# Side chain by side chain on a Chloroflexota nucleotidyltransferase domain

A phenylalanine stands out from one of the target's helices, between an arginine and a leucine, and both contacting helices of the starting binder leaned on its ring. The target is a nucleotidyltransferase domain-containing protein from Chloroflexota, and the binder is a 94-residue miniprotein.

Target sequence: MGVDRVIEEIVAALKGYDPKRVILLGSRARGEEDRYSDIDLVIIKETEERFLDRINSVYEILQPTRAMDVLVYTPEEFEHMRCEGNPFIEKLLQEGMVIYERPSTGGEALAETSGV

Starting binder: SERIKRRIKKKMREYIEDIQEFIPHRLPKRNPELEAKAKRLMELHKEGLTEENVKEMLKIAKEMLGLTDNFELVGMIFYLVSATRRMLKAVRAN

This is the structural model for those sequences.
Amino acid sequence: MGVDRVIEEIVAALKGYDPKRVILLGSRARGEEDRYSDIDLVIIKETEERFLDRINSVYEILQPTRAMDVLVYTPEEFEHMRCEGNPFIEKLLQEGMVIYERPSTGGEALAETSGV
Amino acid sequence: SERIKRRIKKKMREYIEDIQEFIPHRLPKRNPELEAKAKRLMELHKEGLTEENVKEMLKIAKEMLGLTDNFELVGMIFYLVSATRRMLKAVRAN
């Protein structure tokens, strides 16, 4: 079972959800072929939903037929955890595979210009 | 900074409520120790976010990480740890 097929299915299913970033963890992220391996996803998505409702929303979209766990953080939540050196985020950054990233738009690039 | 504290307080409450819902309904086996700790977090939140209560909440949230390896629950608890540390900084700054 190829990693590319699993990734393509997840990314295609999440297209309408419009996530900022999707990160795959577990044996699939390590490139190990394993028909029975768990899939863990961390999704970065702008949302006002409560945390548990975000997980439920993604489950409804993916309707997974295999073991899959899902987390959704907003960009602000993720950045706060990252800047603090949160061990969960550090592990995610070390071991995770970014399987989707929203293309940047020109509007946000202007926020990096000098404030003079 | 009062606006920041208010946002953090609301997020902490929401995460504790979601953790309380998750433990008895989403874990494959009942975990009374986790249930008791989540209940204690909510009690402390309701008492008020004094420095002493926030320190105790941080301790409890860290203890809960040692009681589960469920990916979704661990992720919720790690965010709660982060939010609680931010609240502790905010309380100490005043």

That ring was the target's Phe51. The binder's helix 1 ran past it and its neighbors Arg50 and Leu52, while helix 4 crossed the target's strands and reached toward Phe88 and His80. All structures and outcomes here were predicted by computer, and binding was never measured.

Each variant was built on the current lead, initially the starting binder, and compared with it. Replacements were always in the binder, and the residues they touched belong to the target.

## Tyr15 to Ser and Ser82 to Pro

Tyr15, in helix 1, rested on Phe51 and hydrogen-bonded to Glu77. Ser82, in helix 4, hydrogen-bonded to Glu84.

The calculation disfavored the pair. The binder shifted to another pose, with Ser15 grazing Lys91 and Pro82 against Asp40. Serine offers little to cover a ring, and proline tends to disrupt helices, so either could have been responsible.

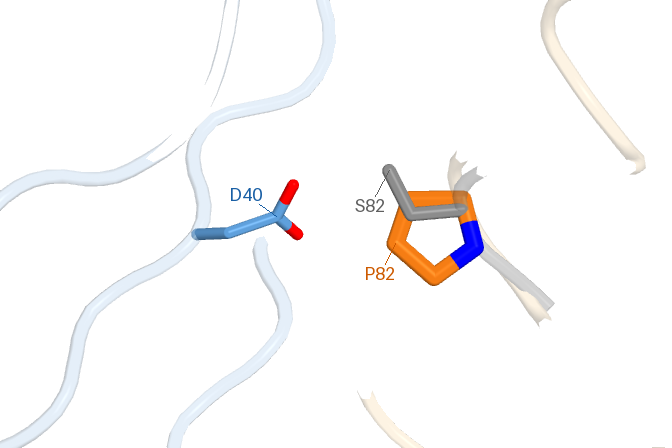
Ser82 to Pro near the target's Asp40, designs superimposed, with the old side chain gray, the new one orange and target residues blue. These views use one predicted model apiece and draw its polar contacts as dashes; the text counts only contacts that most of the models share.

## Glu14 to Gln and Phe78 to Leu

Glu14 lay against Arg50 and made a backbone hydrogen bond to it. Phe78, in helix 4, covered Asn86, Pro87 and Phe88, with a backbone hydrogen bond to Asn86.

This variant was strongly disfavored, and its placement on the target was uncertain. The lost charge beside Arg50 or the smaller surface against Phe88 may have mattered.

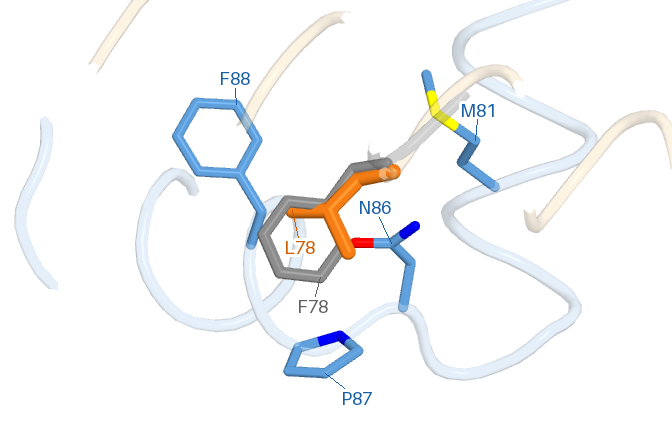
Phe78 to Leu, with the target's Met81, Asn86, Pro87 and Phe88.

## Gly75 to Val

Gly75, in helix 4, hydrogen-bonded to Tyr73 through its backbone.

Valine was heavily disfavored by the calculation, which found no reliable way to dock the binder. Glycine lets a helix approach its partner very closely, and a branched side chain probably obstructed that approach.

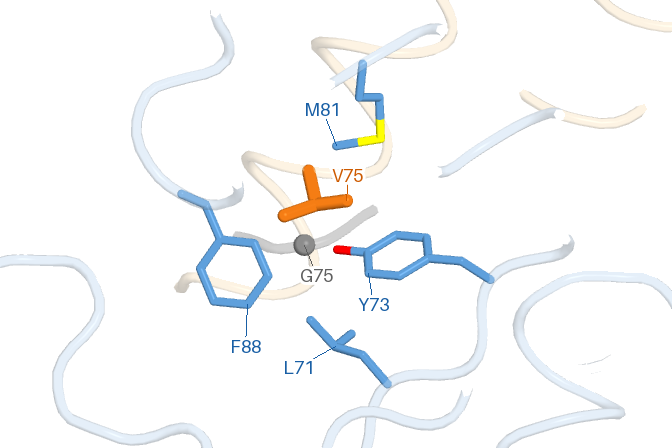
Gly75 to Val among the target's Leu71, Tyr73, Met81 and Phe88.

## Arg26 to Glu and Glu72 to Asp

Arg26, in helix 1, hydrogen-bonded to Asn56. Glu72, in helix 4, touched Ile55 and the similarly charged Asp69, and hydrogen-bonded to Tyr59 and the backbone of Val70.

Together the replacements were strongly disfavored, leaving no trustworthy pose. Aspartate may have been too short for those hydrogen bonds, though the charge reversal at 26 could also have contributed.

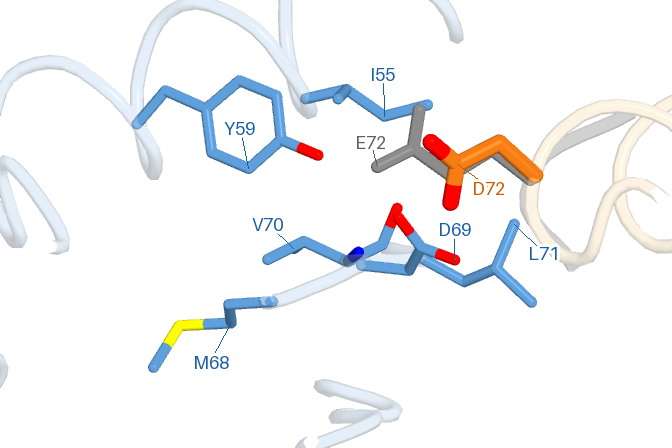
Glu72 to Asp, designs superimposed, beside the target's Ile55, Tyr59, Asp69 and Val70.

## Arg7 to Tyr and Tyr79 to Phe

Arg7, early in helix 1, formed a salt bridge with Glu76. Tyr79, in helix 4, sat against Glu77 and Met81.

The calculation disfavored this variant by a wide margin and could not place it with confidence. It lacked both a positive charge and a hydroxyl that had faced acidic residues, and their effects could not be separated.

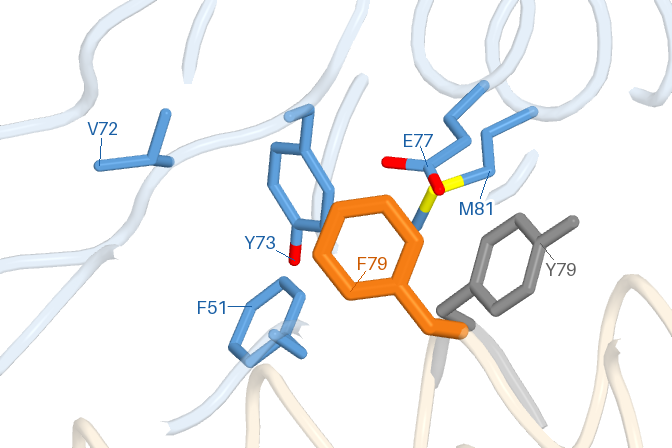
Tyr79 to Phe, designs superimposed, with the target's Phe51, Tyr73, Glu77 and Met81.

## Glu21 to Asp and Phe71 to Leu

Glu21, in helix 1, touched Leu52. Phe71, in helix 4, nestled among Leu25, Asp40, Val42, Asp69, Leu71 and Phe88.

Shortening both was sharply disfavored, and no dependable pose emerged. Leucine may have underfilled the largely hydrophobic pocket, although the replacement at 21 could share the blame.

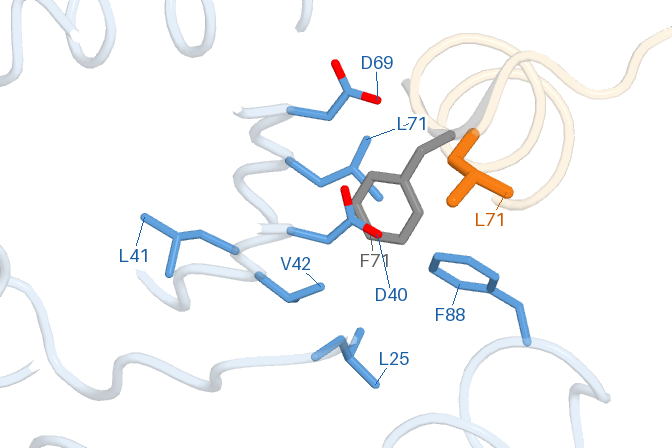
Phe71 to Leu, designs superimposed, among the target's Leu25, Val42, Leu71 and Phe88.

## Lys11 to Arg

Lys11, in helix 1, formed a salt bridge with Glu77 while sitting near the positive Arg54.

The calculation was indifferent, and the lead stayed as it was. Arginine kept both the attraction and the repulsion, which probably explains why so little changed.

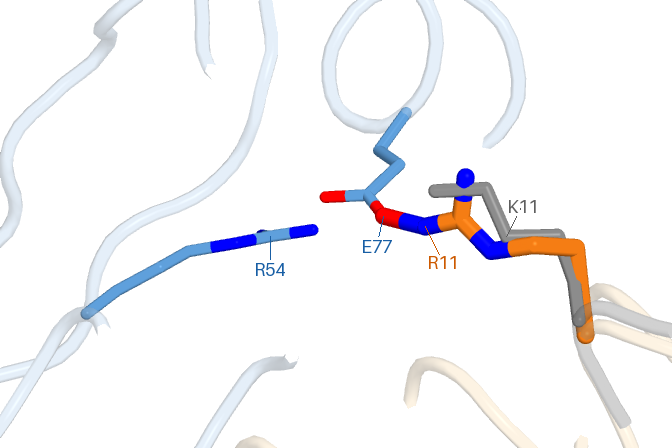
Lys11 to Arg, with the target's Arg54 and Glu77.

## Tyr15 to Leu

This replacement exchanged the ring that lay on Phe51, and the hydroxyl that bonded to Glu77, for an aliphatic side chain.

Leucine was favored by the calculation, and the variant became the current lead. Leu15 still touched Phe51 but gave up the hydrogen bond, and the binder's Tyr79 now reached Phe51 too. Unlike serine, leucine preserved a hydrophobic contact, and its compactness may have let Tyr79 close in.

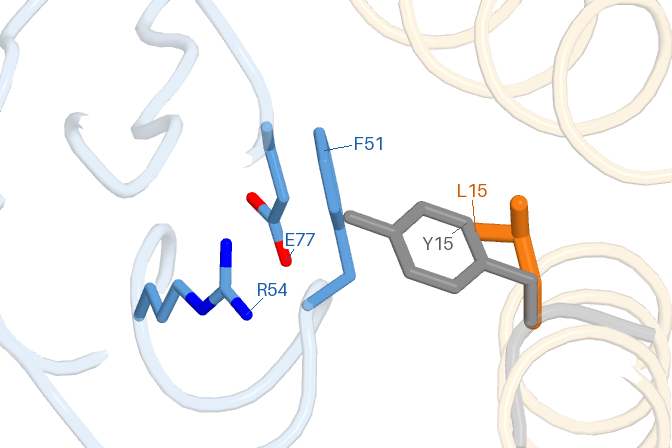
Tyr15 to Leu beside the target's Phe51, Arg54 and Glu77.

## Glu72 to Gln and Ser82 to Asp

In the current lead, Glu72 touched Ile55, Val70 and the acidic Asp69, with hydrogen bonds to Tyr59 and the Val70 backbone. Ser82 bonded to Glu84.

The calculation favored this pair, and both were carried forward with Leu15. Gln72 kept its hydrogen bonds and lay against Asp69 and Leu71, free of the charge repulsion. Asp82 hydrogen-bonded to His80 instead of Glu84 and touched Met81. Either replacement, or both, could account for the gain.

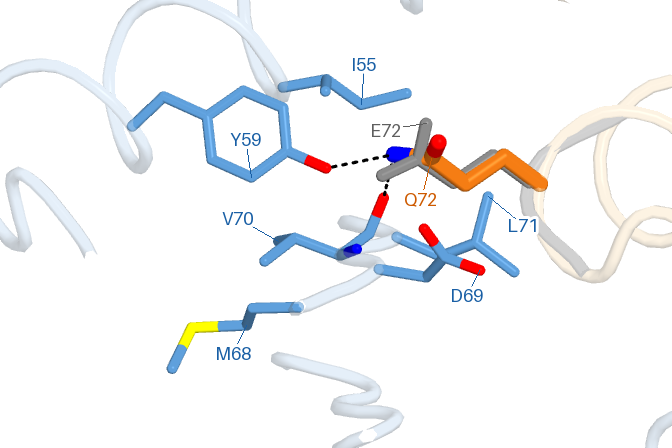
Glu72 to Gln, with the target's Tyr59, Asp69, Val70 and Leu71.

## Gln72 to Trp

Gln72 rested on Asp69 and Leu71 while bonding to Tyr59 and the backbone of Val70.

Tryptophan was strongly disfavored, and the binder lost any well-defined placement. A rigid indole probably could neither fit this space nor reproduce the hydrogen bonds of a slender polar side chain.

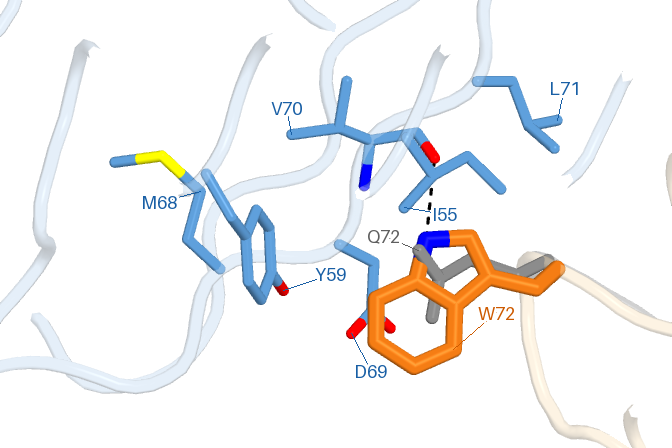
Gln72 to Trp near the target's Ile55, Tyr59, Asp69 and Val70.

## Phe78 to Trp

Phe78 lay across Asn86, Pro87 and Phe88, its backbone bonded to Asn86.

Here the larger ring was favored by the calculation, and Trp78 joined the current lead. It covered the same residues, although the backbone hydrogen bond no longer appeared. Proline and phenylalanine make good partners for an aromatic face, and the broader indole may have covered them more fully.

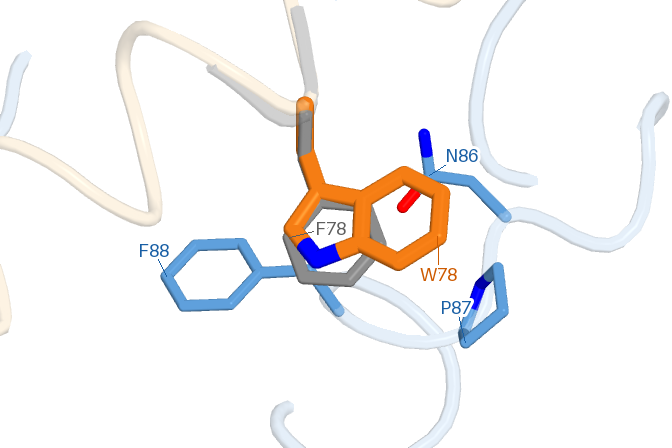
Phe78 to Trp against the target's Asn86, Pro87 and Phe88.

## Gly75 to Arg

A long, flexible, charged side chain replaced the glycine whose backbone bonded to Tyr73.

The calculation strongly disfavored it. Arg75 reached Leu71 and Phe88, but the backbone bond vanished. The binder's Phe71 also lost Leu25 and Val42, and Gln72 lost the target's Leu71, suggesting that arginine propped the helix away from the strands.

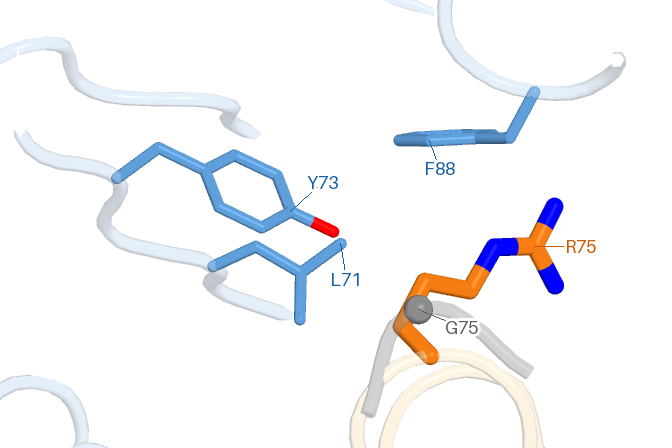
Gly75 to Arg, with the target's Leu71, Tyr73 and Phe88.

## Gly75 to Trp

The same glycine, close against Tyr73, was exchanged for the largest aromatic residue.

This too was heavily disfavored. Trp75 touched Leu71, Tyr73, Phe88 and Ile89, but without the backbone bond. Meanwhile the binder's Phe71 parted from Phe88, Met76 from Phe51 and Trp78 from Asn86. The new contacts apparently came at the expense of the surrounding fit.

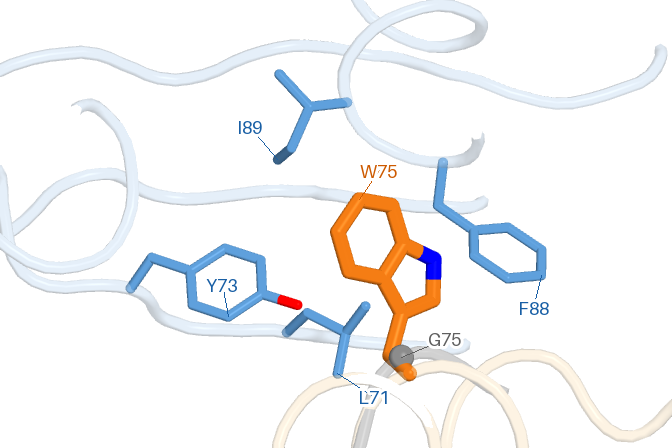
Gly75 to Trp among the target's Leu71, Tyr73, Phe88 and Ile89.

## Asp82 to Asn

Asp82 hydrogen-bonded to His80 and touched Met81. Asparagine has nearly the same shape but no charge.

The amide was disfavored by the calculation. Asn82 stayed against Met81 but lost the bond to His80, while the binder's Arg86 slipped off His80 and Gln72 off Leu71. A carboxylate is a stronger hydrogen-bond acceptor, which may suit this histidine better.

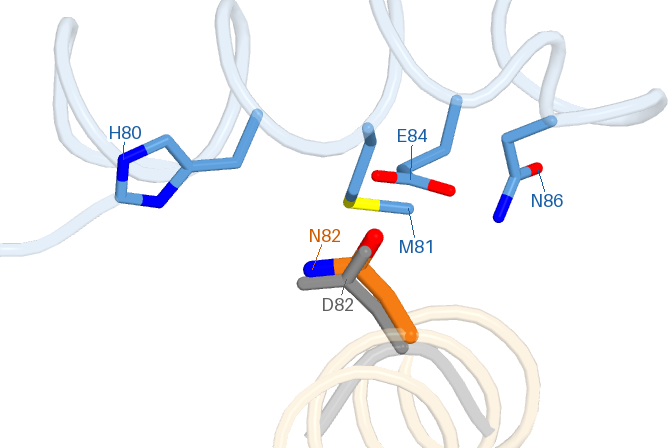
Asp82 to Asn, with the target's His80, Met81, Glu84 and Asn86.

## Arg26 to Ile and Gly75 to Leu

Hydrophobic residues replaced Arg26, which bonded to Asn56, and Gly75, whose backbone bonded to Tyr73.

The combination was strongly disfavored and yielded no credible pose. Crowding at 75 would fit the other replacements there, though Ile26 was never tested alone.

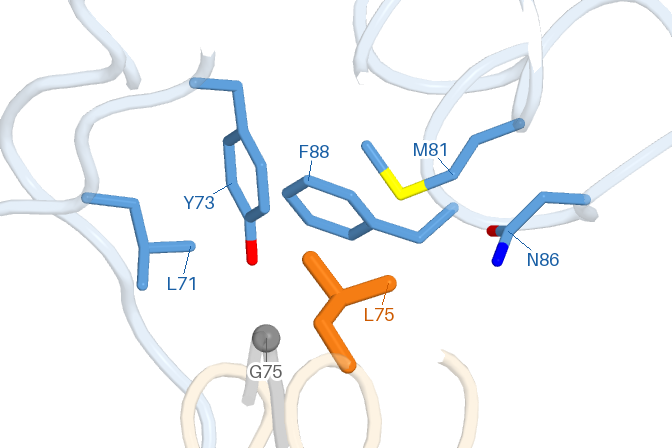
Gly75 to Leu near the target's Leu71, Tyr73, Met81 and Phe88.

## Phe71 to Tyr

In the current lead, the binder's Phe71 sat among Leu25, Asp40, Val42, Leu71 and Phe88.

The calculation disfavored the added hydroxyl, and the binder docked differently. Tyr71 lay against Phe51, Tyr73, Glu77 and Met81, with a hydrogen bond to His80 and a backbone one to Tyr73. The original pocket may have had little room for a polar tip.

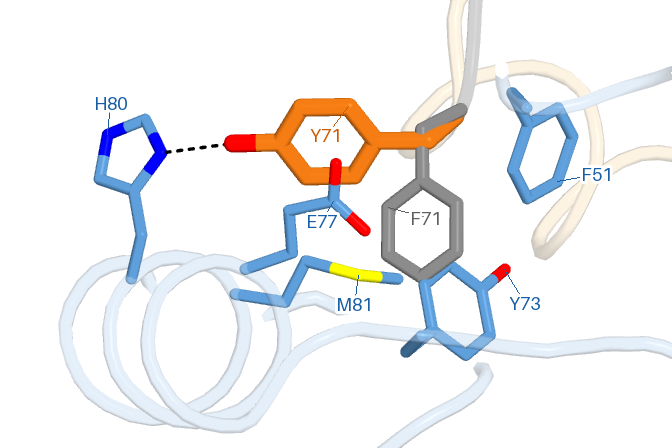
Phe71 to Tyr, designs superimposed, with the target's Phe51, Tyr73, Glu77, His80 and Met81.

## Arg26 to Gln

Arg26 reached from helix 1 to hydrogen-bond with Asn56.

Glutamine was neither favored nor disfavored, so arginine stayed. Gln26 made no consistent contact with the target, while the binder's Met76 picked up Leu52. The bond to Asn56 therefore seemed dispensable.

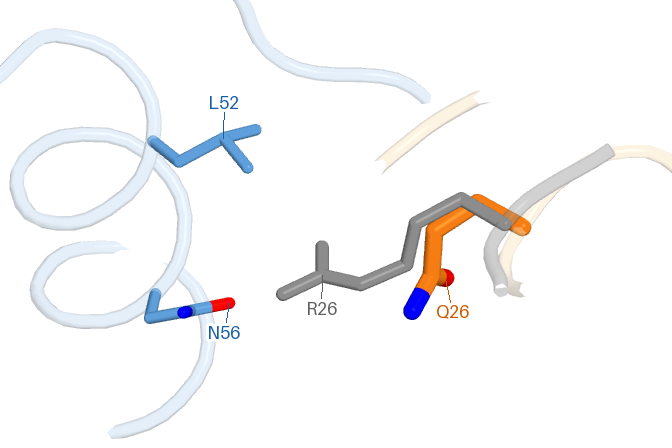
Arg26 to Gln beside the target's Leu52 and Asn56.

## Met76 to Gln

Met76, in helix 4, leaned on Phe51.

The polar replacement was disfavored by the calculation. Gln76 still touched Phe51, and Gln72 gained contact with Val70, so the contacts alone did not explain the decline. Burying an amide against that ring may have cost more than burying methionine.

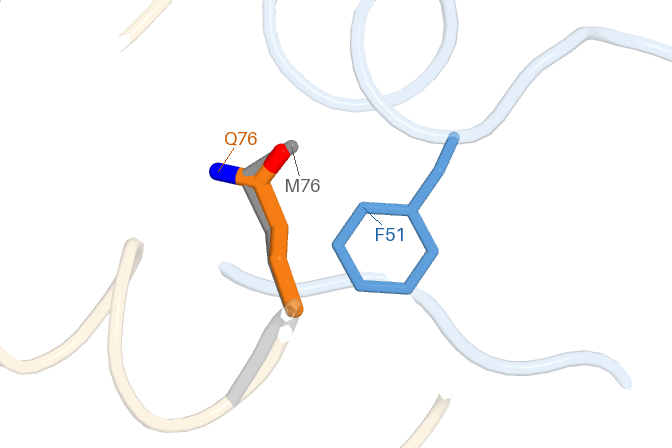
Met76 to Gln against the target's Phe51.

## Arg86 to Gln

The binder's Arg86, farther along helix 4, rested on His80.

The calculation had no real preference, and arginine was kept. Gln86 touched His80 as well, suggesting that this contact did not need a positive charge.

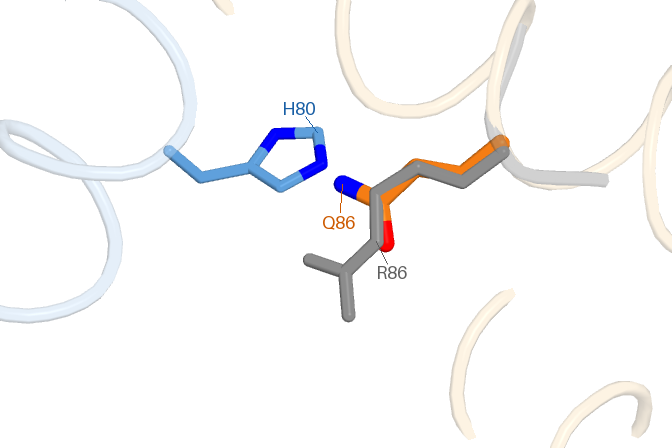
Arg86 to Gln beside the target's His80.

## The resulting design

The best design carried Tyr15 to Leu, Glu72 to Gln, Phe78 to Trp and Ser82 to Asp. The calculation strongly favored it over the start and modelled its interface with confidence.

Final binder: SERIKRRIKKKMRELIEDIQEFIPHRLPKRNPELEAKAKRLMELHKEGLTEENVKEMLKIAKEMLGLTDNFQLVGMIWYLVDATRRMLKAVRAN

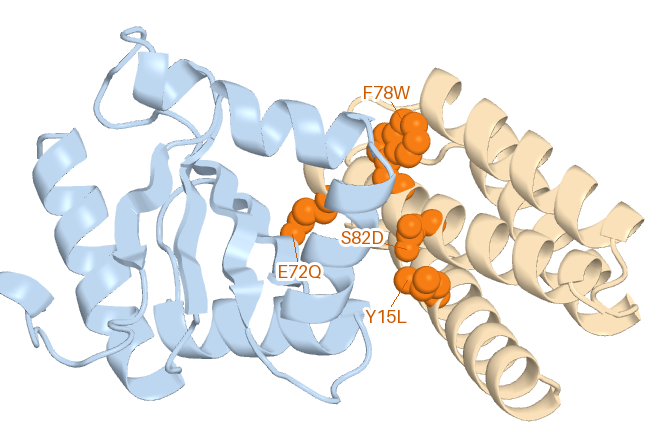
The final complex, with the target pale blue, the binder pale orange and side chains that differ from the start as orange spheres.

## What this target wants

The predictions favored a closely seated helix 4, with phenylalanine at binder position 71 in the pocket by the target's Leu25 and Val42, glycine at 75 against Tyr73, and tryptophan at 78 over Pro87 and Phe88. Glutamine at 72 and aspartate at 82 were favored together, supplying hydrogen bonds to Tyr59, Val70 and His80.

Around the target's Phe51, they favored hydrophobic cover from the binder's Leu15 and Met76, joined by Tyr79. The binder's Glu17 and Asp18 formed salt bridges with Arg50 in the final model, although neither was varied. Positions 11, 26 and 86 each tolerated the single replacement tried there.

Above all, the predictions argued against adding a side chain at 75 or a bulky ring at 72. They also disfavored a hydroxyl on the ring at 71, an amide at 76 and the loss of the negative charge at 82.